Q: The target is a LAGLIDADG homing endonuclease domain-containing protein from Actinomycetota: MPLEVRLSEPPLLDELIGTLLQHGCVAHRSGASSCHVVHVHAAHAEEAEIELGLFMRAWLLAYPGVSAVVKG

The starting nanobody is: QVQLVQSGGGLVQAGGSLRLSCAASVRTFSNYIMGWYRQAPGKQRELVADITADGRTNYADSGKGRFTISRDNAKNTVYLQMNRLKPEDTAVYYCHAFDYFNPANSAWGQGTQVTVSS

A model of the two together, with the target as the first chain:
């Protein structure tokens, strides 16, 4: 089951998808402000969610005031 | 994929201290966000602490003020110092290595049991 990321700033979604692809993740748009991340190698959904959360925390450092929700 | 080897767990009385260690087999340890997670029986795995490559730390509330994460990049090792331990700290503790630039290289340690008796 892919994880979903939803951004508070829809225009940044293409940048997020591009960065995920650059970092070896698979992501595709699922809405105006959301994408599915079909990733990579977690043995469990819980581990995948933890790691995508860490990815988003690091990525959002460049975008003050922007938030994201990661859900399974 | 990075290999993580944990040590330092065990049985301790309430009020005591333990230091967990996690050694990584990588050339680029400084690229990783290192973390400690724990899982008690019947509960979900939860963050304890993590530390970025440049040394910034993040702590969950449950151990804040009692637990300290640190890293030694020369030894490819991350530590968790746990002071004033309580029975509710009893869990299996897992080391985690996260590679932001290539998440597929991320890995979990084997887990170490920490048991705090009253």
């Amino acid at each position: 089951m892919p994880l979903e990321v939803r951004l508070s700033e829809p225009p940044l979604l293409d940048e997020l998808i591009g960065t995920l692809l650059q970092h070896g993740c698979v992501a595709h748009r699922s809405g105006a402000s959301s994408c599915h991340v079909v990733h990579v190698h977690a043995a469990h959904a819980e581990e995948a969610e933890i790691e995508l959360g860490l990815f988003m925390r690091a990525w959002l450092l460049a975008y003050p005031g922007v938030s994201a929700v990661v859900k399974g | 994929q990075v290999q993580l080897v944990q040590s330092g767990g065990g049985l301790v009385q309430a009020g005591g201290s333990l230091r967990l260690s996690c050694a990584a087999s990588v050339r680029t340890f400084s690229n990783y966000i290192m973390g400690w997670y724990r899982q008690a029986p019947g509960k979900q795995r939860e963050l304890v602490a993590d530390i970025t490559a440049d040394g910034r730390t993040n702590y969950a509330d449950s151990g804040k003020g009692r637990f300290t994460i640190s890293r030694d990049n020369a030894k490819n090792t991350v530590y968790l110092q746990m002071n004033r331990l309580k029975p509710e700290d009893t869990a299996v503790y897992y080391c985690h290595a996260f590679d932001y630039f290539n998440p597929a290289n991320s890995a979990w340690g084997q887990g170490t049991q920490v048991t705090v008796s009253s």

How does it sit?

A: All structures and outcomes here are computed predictions, with nothing measured. Numbering runs sequentially along each chain, without an antibody scheme.

The nanobody lies against a mostly helical surface. In its CDR3 loop, Phe98 rests on target Glu51, Leu54 and Phe55, and Tyr100 on target Phe55, Ala58 and Trp59. Tyr100, Phe101 and Pro103 surround target His23, while His96 hydrogen-bonds to target Glu51. The nanobody's Arg45 and Asp50 form salt bridges with target Glu47 and Arg57 respectively, and its framework Tyr37 and Trp108 cover target Ile50.

Q: What happens with phenylalanine 98 to glutamine, tyrosine 100 to valine and phenylalanine 101 to glycine?

A: The variant is a far poorer predicted binder, with no reliable placement. Losing three rings probably strips away too much nonpolar contact.

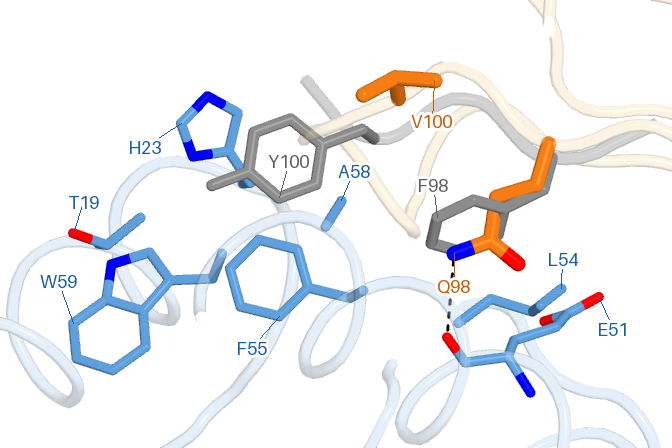
Phenylalanine 98 to glutamine and tyrosine 100 to valine near target Leu54, Phe55 and Trp59, with old side chains gray, new ones orange and target residues blue. Throughout, dashed lines are the polar contacts of just the one model drawn; the discussion ignores those that don't recur across predictions.

Q: And phenylalanine 98 to tryptophan?

A: It is predicted to be very harmful. No convincing pose emerges, perhaps because the larger ring fits poorly against target Leu54 and Phe55.

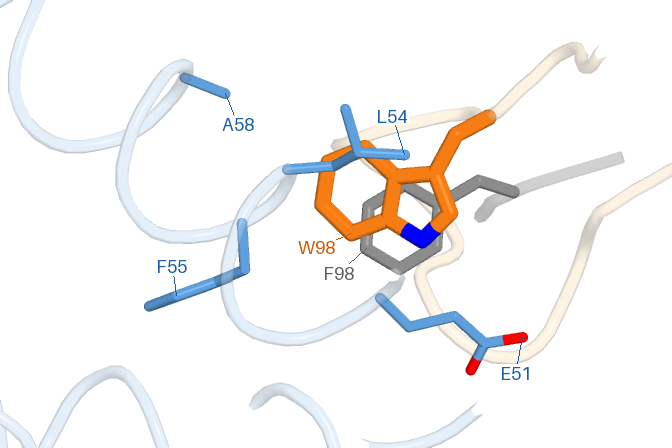
Phenylalanine 98 to tryptophan beside target Glu51, Leu54 and Phe55.

Q: Tyrosine 100 to arginine, phenylalanine 101 to leucine and alanine 104 to glycine?

A: These are expected to hurt badly, and the pose becomes uncertain. Ala104 has no steady contact to lose; arginine may ill suit the nonpolar patch around target Trp59, but the mutations cannot be separated.

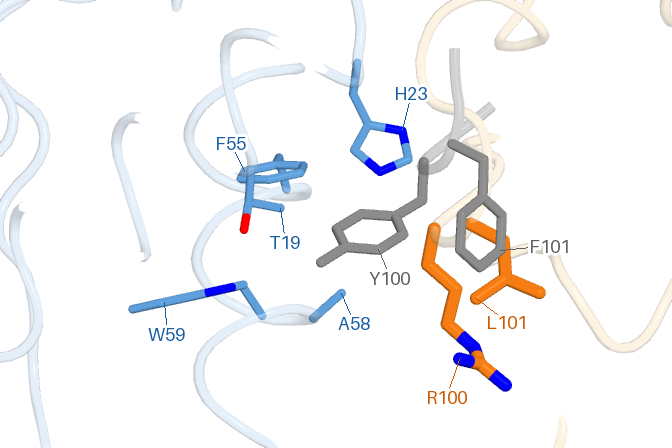
Tyrosine 100 to arginine and phenylalanine 101 to leucine near target His23, Phe55 and Trp59.

Q: Phenylalanine 98 to histidine?

A: This is predicted to be strongly deleterious, leaving no dependable pose. A smaller, polar ring probably covers target Leu54 and Phe55 less well.

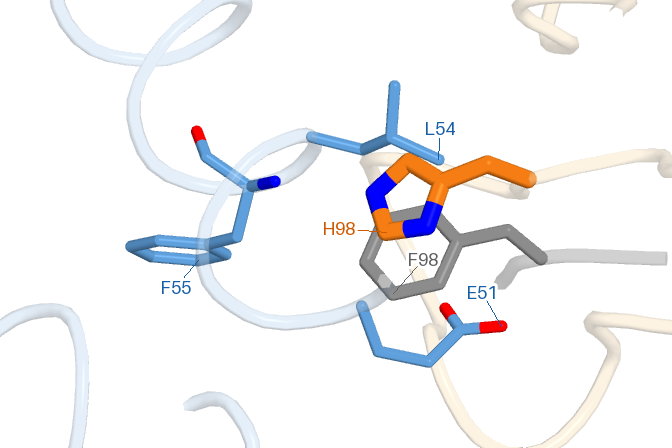
Phenylalanine 98 to histidine beside target Glu51, Leu54 and Phe55.

Q: Phenylalanine 98 to tyrosine with proline 103 to aspartate?

A: The pair makes a much poorer predicted binder that finds no clear position. An added hydroxyl near target Leu54, or a charge replacing proline against target His23, could be responsible.

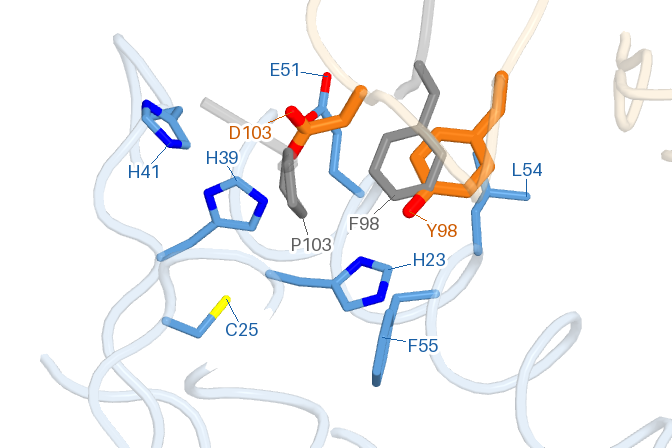
Phenylalanine 98 to tyrosine and proline 103 to aspartate near target His23, Leu54 and Phe55.

Q: What about isoleucine 33 to methionine with phenylalanine 101 to leucine?

A: They are expected to hurt. In CDR1, Ile33 only grazes target Arg57, whereas methionine reaches target Leu54. Leu101, however, loses most of the contact with target His23.

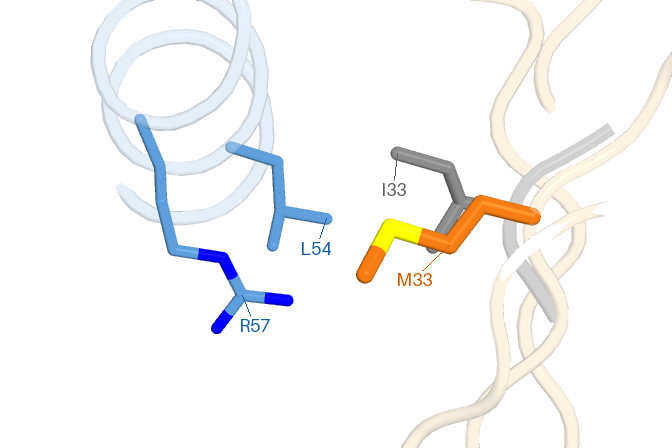
Isoleucine 33 to methionine near target Leu54 and Arg57.

Q: Serine 106 to aspartate?

A: It is predicted to be highly harmful, and the pose is unresolved. Serine lightly touches target Glu51, so aspartate plausibly brings two negative charges together.

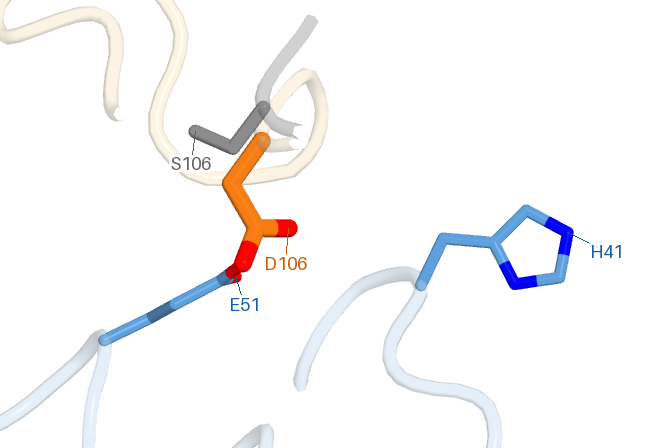
Serine 106 to aspartate, overlaid on the parent's pose, near target His41 and Glu51.

Q: Isoleucine 33 to tyrosine?

A: That gives a poorer predicted binder. Tyrosine reaches target Ala58, and the nanobody's Asn58 settles against target Arg57, so the contacts do not explain the decline.

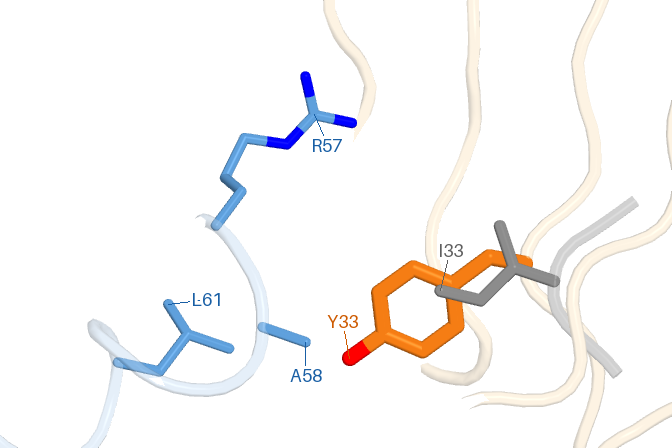
Isoleucine 33 to tyrosine near target Arg57, Ala58 and Leu61.

Q: Phenylalanine 98 to tyrosine with proline 103 to tyrosine?

A: Together they are predicted to be severely deleterious. With no trustworthy pose, it is unclear whether the fault lies near target Leu54, target His23 or both.

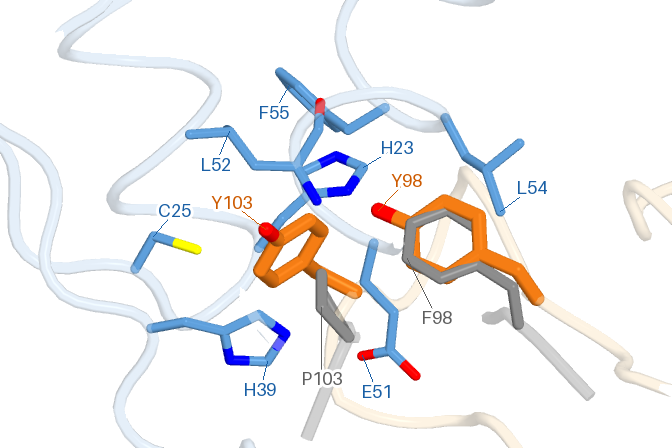
Proline 103 and phenylalanine 98, each to tyrosine, near target His23, Leu54 and Phe55.

Q: Phenylalanine 101 to leucine alone?

A: It is expected to hurt. Leucine only brushes target His23, and Tyr100 loses its backbone hydrogen bond to that residue. This mutation could account for the earlier decline alongside Met33.

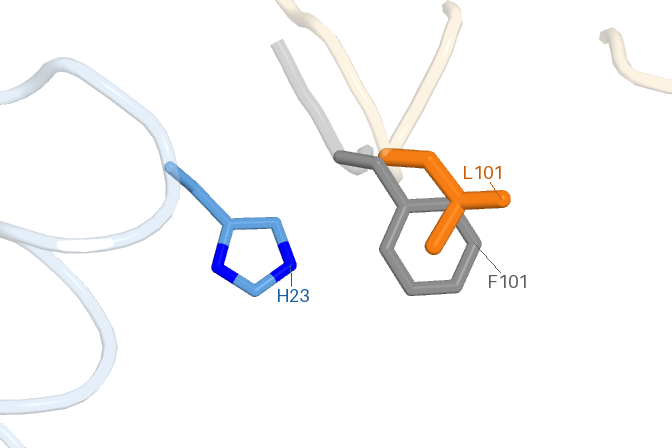
Phenylalanine 101 to leucine beside target His23.

Q: Asparagine 58 to glutamine, phenylalanine 101 to alanine and proline 103 to phenylalanine?

A: This variant is a better predicted binder and becomes the parent sequence. Where proline meets only target His23, Phe103 nestles among target Leu20, His23, Cys25, His39, Leu52 and Phe55, adding a backbone-to-backbone hydrogen bond with His23. In CDR2, the longer Gln58 hydrogen-bonds to target Arg57, while Ala101 makes little contact. The nanobody's Ile33 and Arg56 also gain target Leu54 and Leu61 respectively. Filling the largely nonpolar pocket probably helps, though no mutation is isolated.

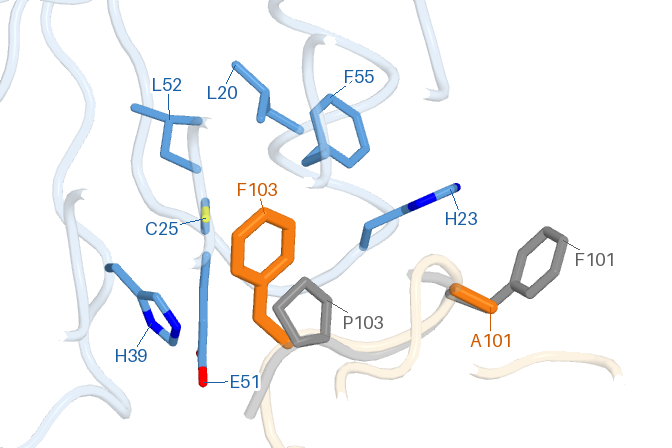
Proline 103 to phenylalanine and phenylalanine 101 to alanine near target Leu20, His23 and Phe55.

Q: From that parent, phenylalanine 98 to tyrosine with asparagine 102 to histidine?

A: The combination is predicted to be very harmful. Tyr98 keeps phenylalanine's partners, but His96 loses target Glu51, and Tyr100 its hydrogen bond to target His23. His102 gives up asparagine's faint touch on His23. Either mutation may shift the loop.

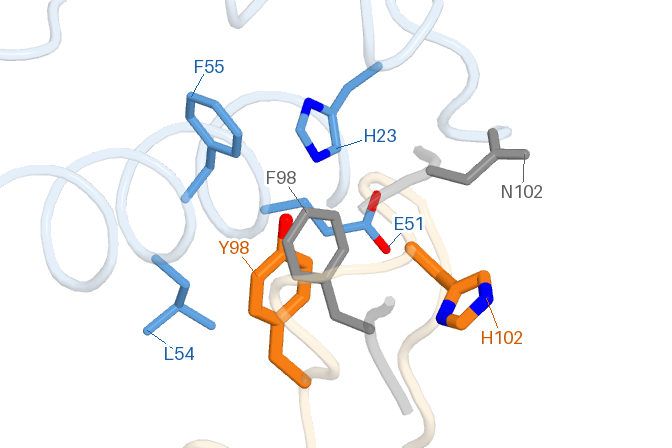
Phenylalanine 98 to tyrosine and asparagine 102 to histidine near target His23, Glu51 and Phe55.

Q: Alanine 101 to proline?

A: It is predicted to be beneficial and joins the parent sequence. Proline presses against target His23 and Phe55, exceeding alanine's light contact, although Tyr100 loses His23. Its ring may also steady the loop.

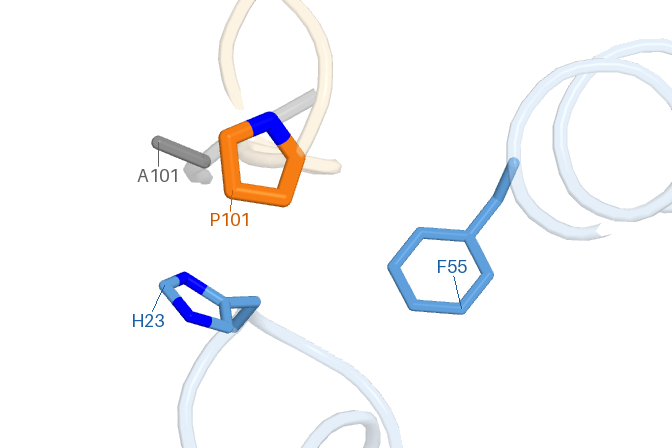
Alanine 101 to proline beside target His23 and Phe55.

Q: Glutamine 58 to asparagine with tyrosine 100 to phenylalanine?

A: They are predicted to be neutral, and the parent stays. Asn58 still meets target Arg57, and Phe100 keeps target Phe55, Ala58 and Trp59. The hydroxyl seems dispensable, unless the two effects cancel.

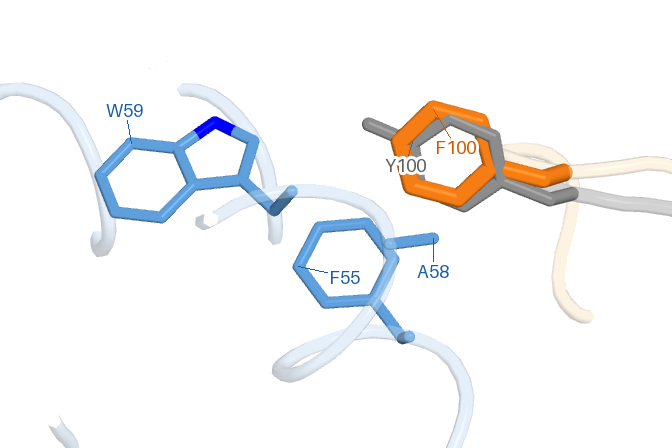
Tyrosine 100 to phenylalanine against target Phe55, Ala58 and Trp59.

Q: Threonine 52 to tryptophan, proline 101 to threonine and asparagine 102 to glutamine?

A: These are expected to hurt greatly. Trp52 spreads over target Arg57, Ala58 and Leu61, which threonine scarcely reaches, but Thr101 and Gln102 only skim target His23. Tyr100 loses target Trp59 and Phe103 loses target Leu20, suggesting a poorer fit for CDR3.

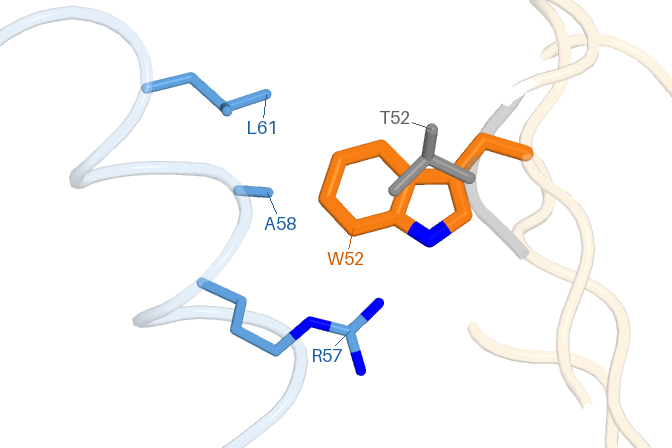
Threonine 52 to tryptophan near target Arg57, Ala58 and Leu61.

Q: Proline 101 to phenylalanine?

A: The result is a far poorer predicted binder with no settled pose. The loop may depend here on proline's rigidity or its fit against target His23 and Phe55.

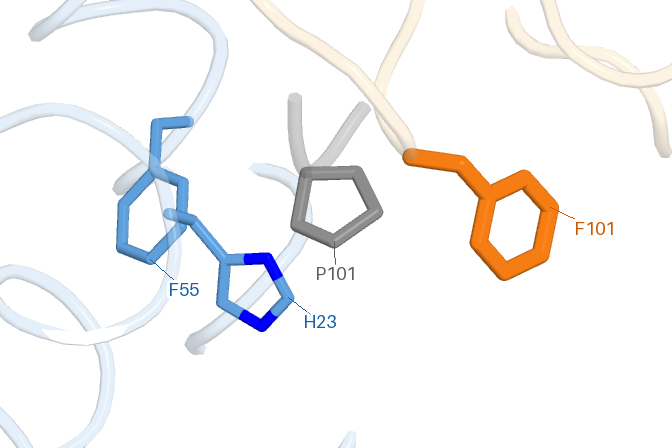
Proline 101 to phenylalanine, overlaid on the parent's pose, beside target His23 and Phe55.

Q: Aspartate 99 to asparagine with proline 101 to phenylalanine?

A: This pair is predicted to be helpful and is carried forward. Phe101 rests on target His23, and Tyr100 regains its contact and backbone hydrogen bond there. Asn99 is the only difference from the previous variant, yet neither it nor aspartate steadily touches the target. Removing the charge may alter the loop's shape or ease repulsion from acidic target residues.

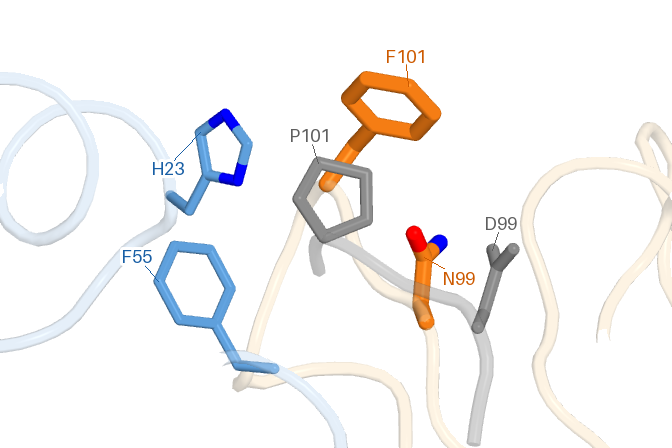
Proline 101 to phenylalanine and aspartate 99 to asparagine near target His23 and Phe55.

Q: Arginine 56 to valine with phenylalanine 103 to serine?

A: They are predicted to be strongly deleterious. Val56 loses target Leu61. Ser103 keeps the backbone hydrogen bond to target His23 but leaves the rest of the pocket empty, probably the larger loss.

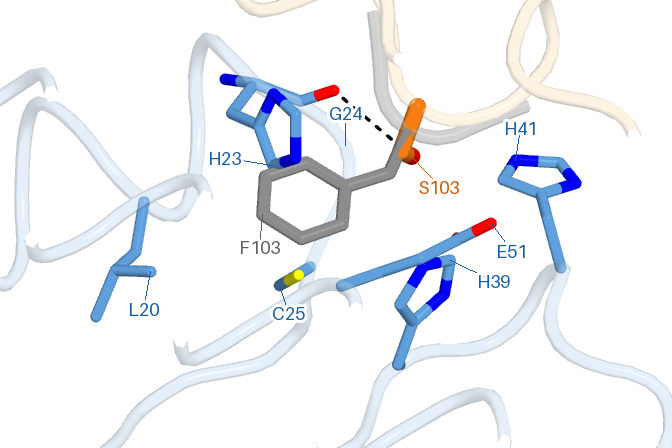
Phenylalanine 103 to serine near target Leu20, His23, Cys25 and His39.

Q: Which design comes out best?

A: The one carrying Gln58, Asn99 and Phe103, with Phe101 restored. It is a far better predicted binder than the start, and its interface is confidently modelled.

Its sequence is: QVQLVQSGGGLVQAGGSLRLSCAASVRTFSNYIMGWYRQAPGKQRELVADITADGRTQYADSGKGRFTISRDNAKNTVYLQMNRLKPEDTAVYYCHAFNYFNFANSAWGQGTQVTVSS

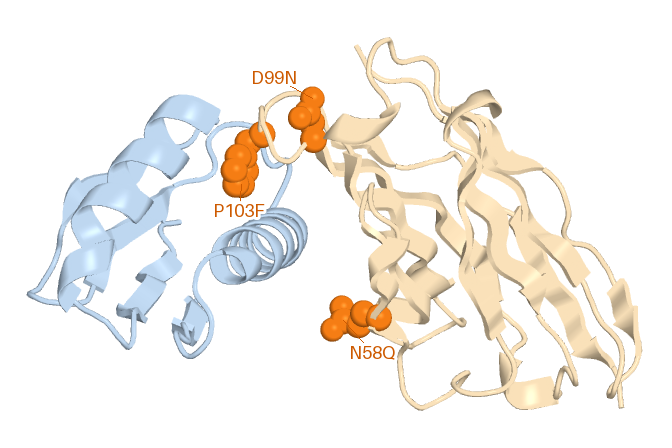
The final complex, with the target pale blue, the nanobody pale orange and side chains differing from the start as orange spheres.

Q: What does this target want from a binder?

A: The predictions favor an aromatic CDR3: phenylalanine at 98 against target Leu54 and Phe55, tyrosine or phenylalanine at 100 against target Trp59, and phenylalanine at 103 in the pocket beside target His23. Position 101 depends on context: once Phe103 is present, proline suits Asp99, while phenylalanine needs Asn99.

Around this core, the favored design has His96 and Ser106 hydrogen-bonding to target Glu51, Asp50 pairing with target Arg57, and Tyr37 and Trp108 covering target Ile50. The predictions disfavor replacing Phe98, even with another ring, as well as aspartate at 106, leucine at 101, tyrosine at 33 and probably a small polar residue at 103.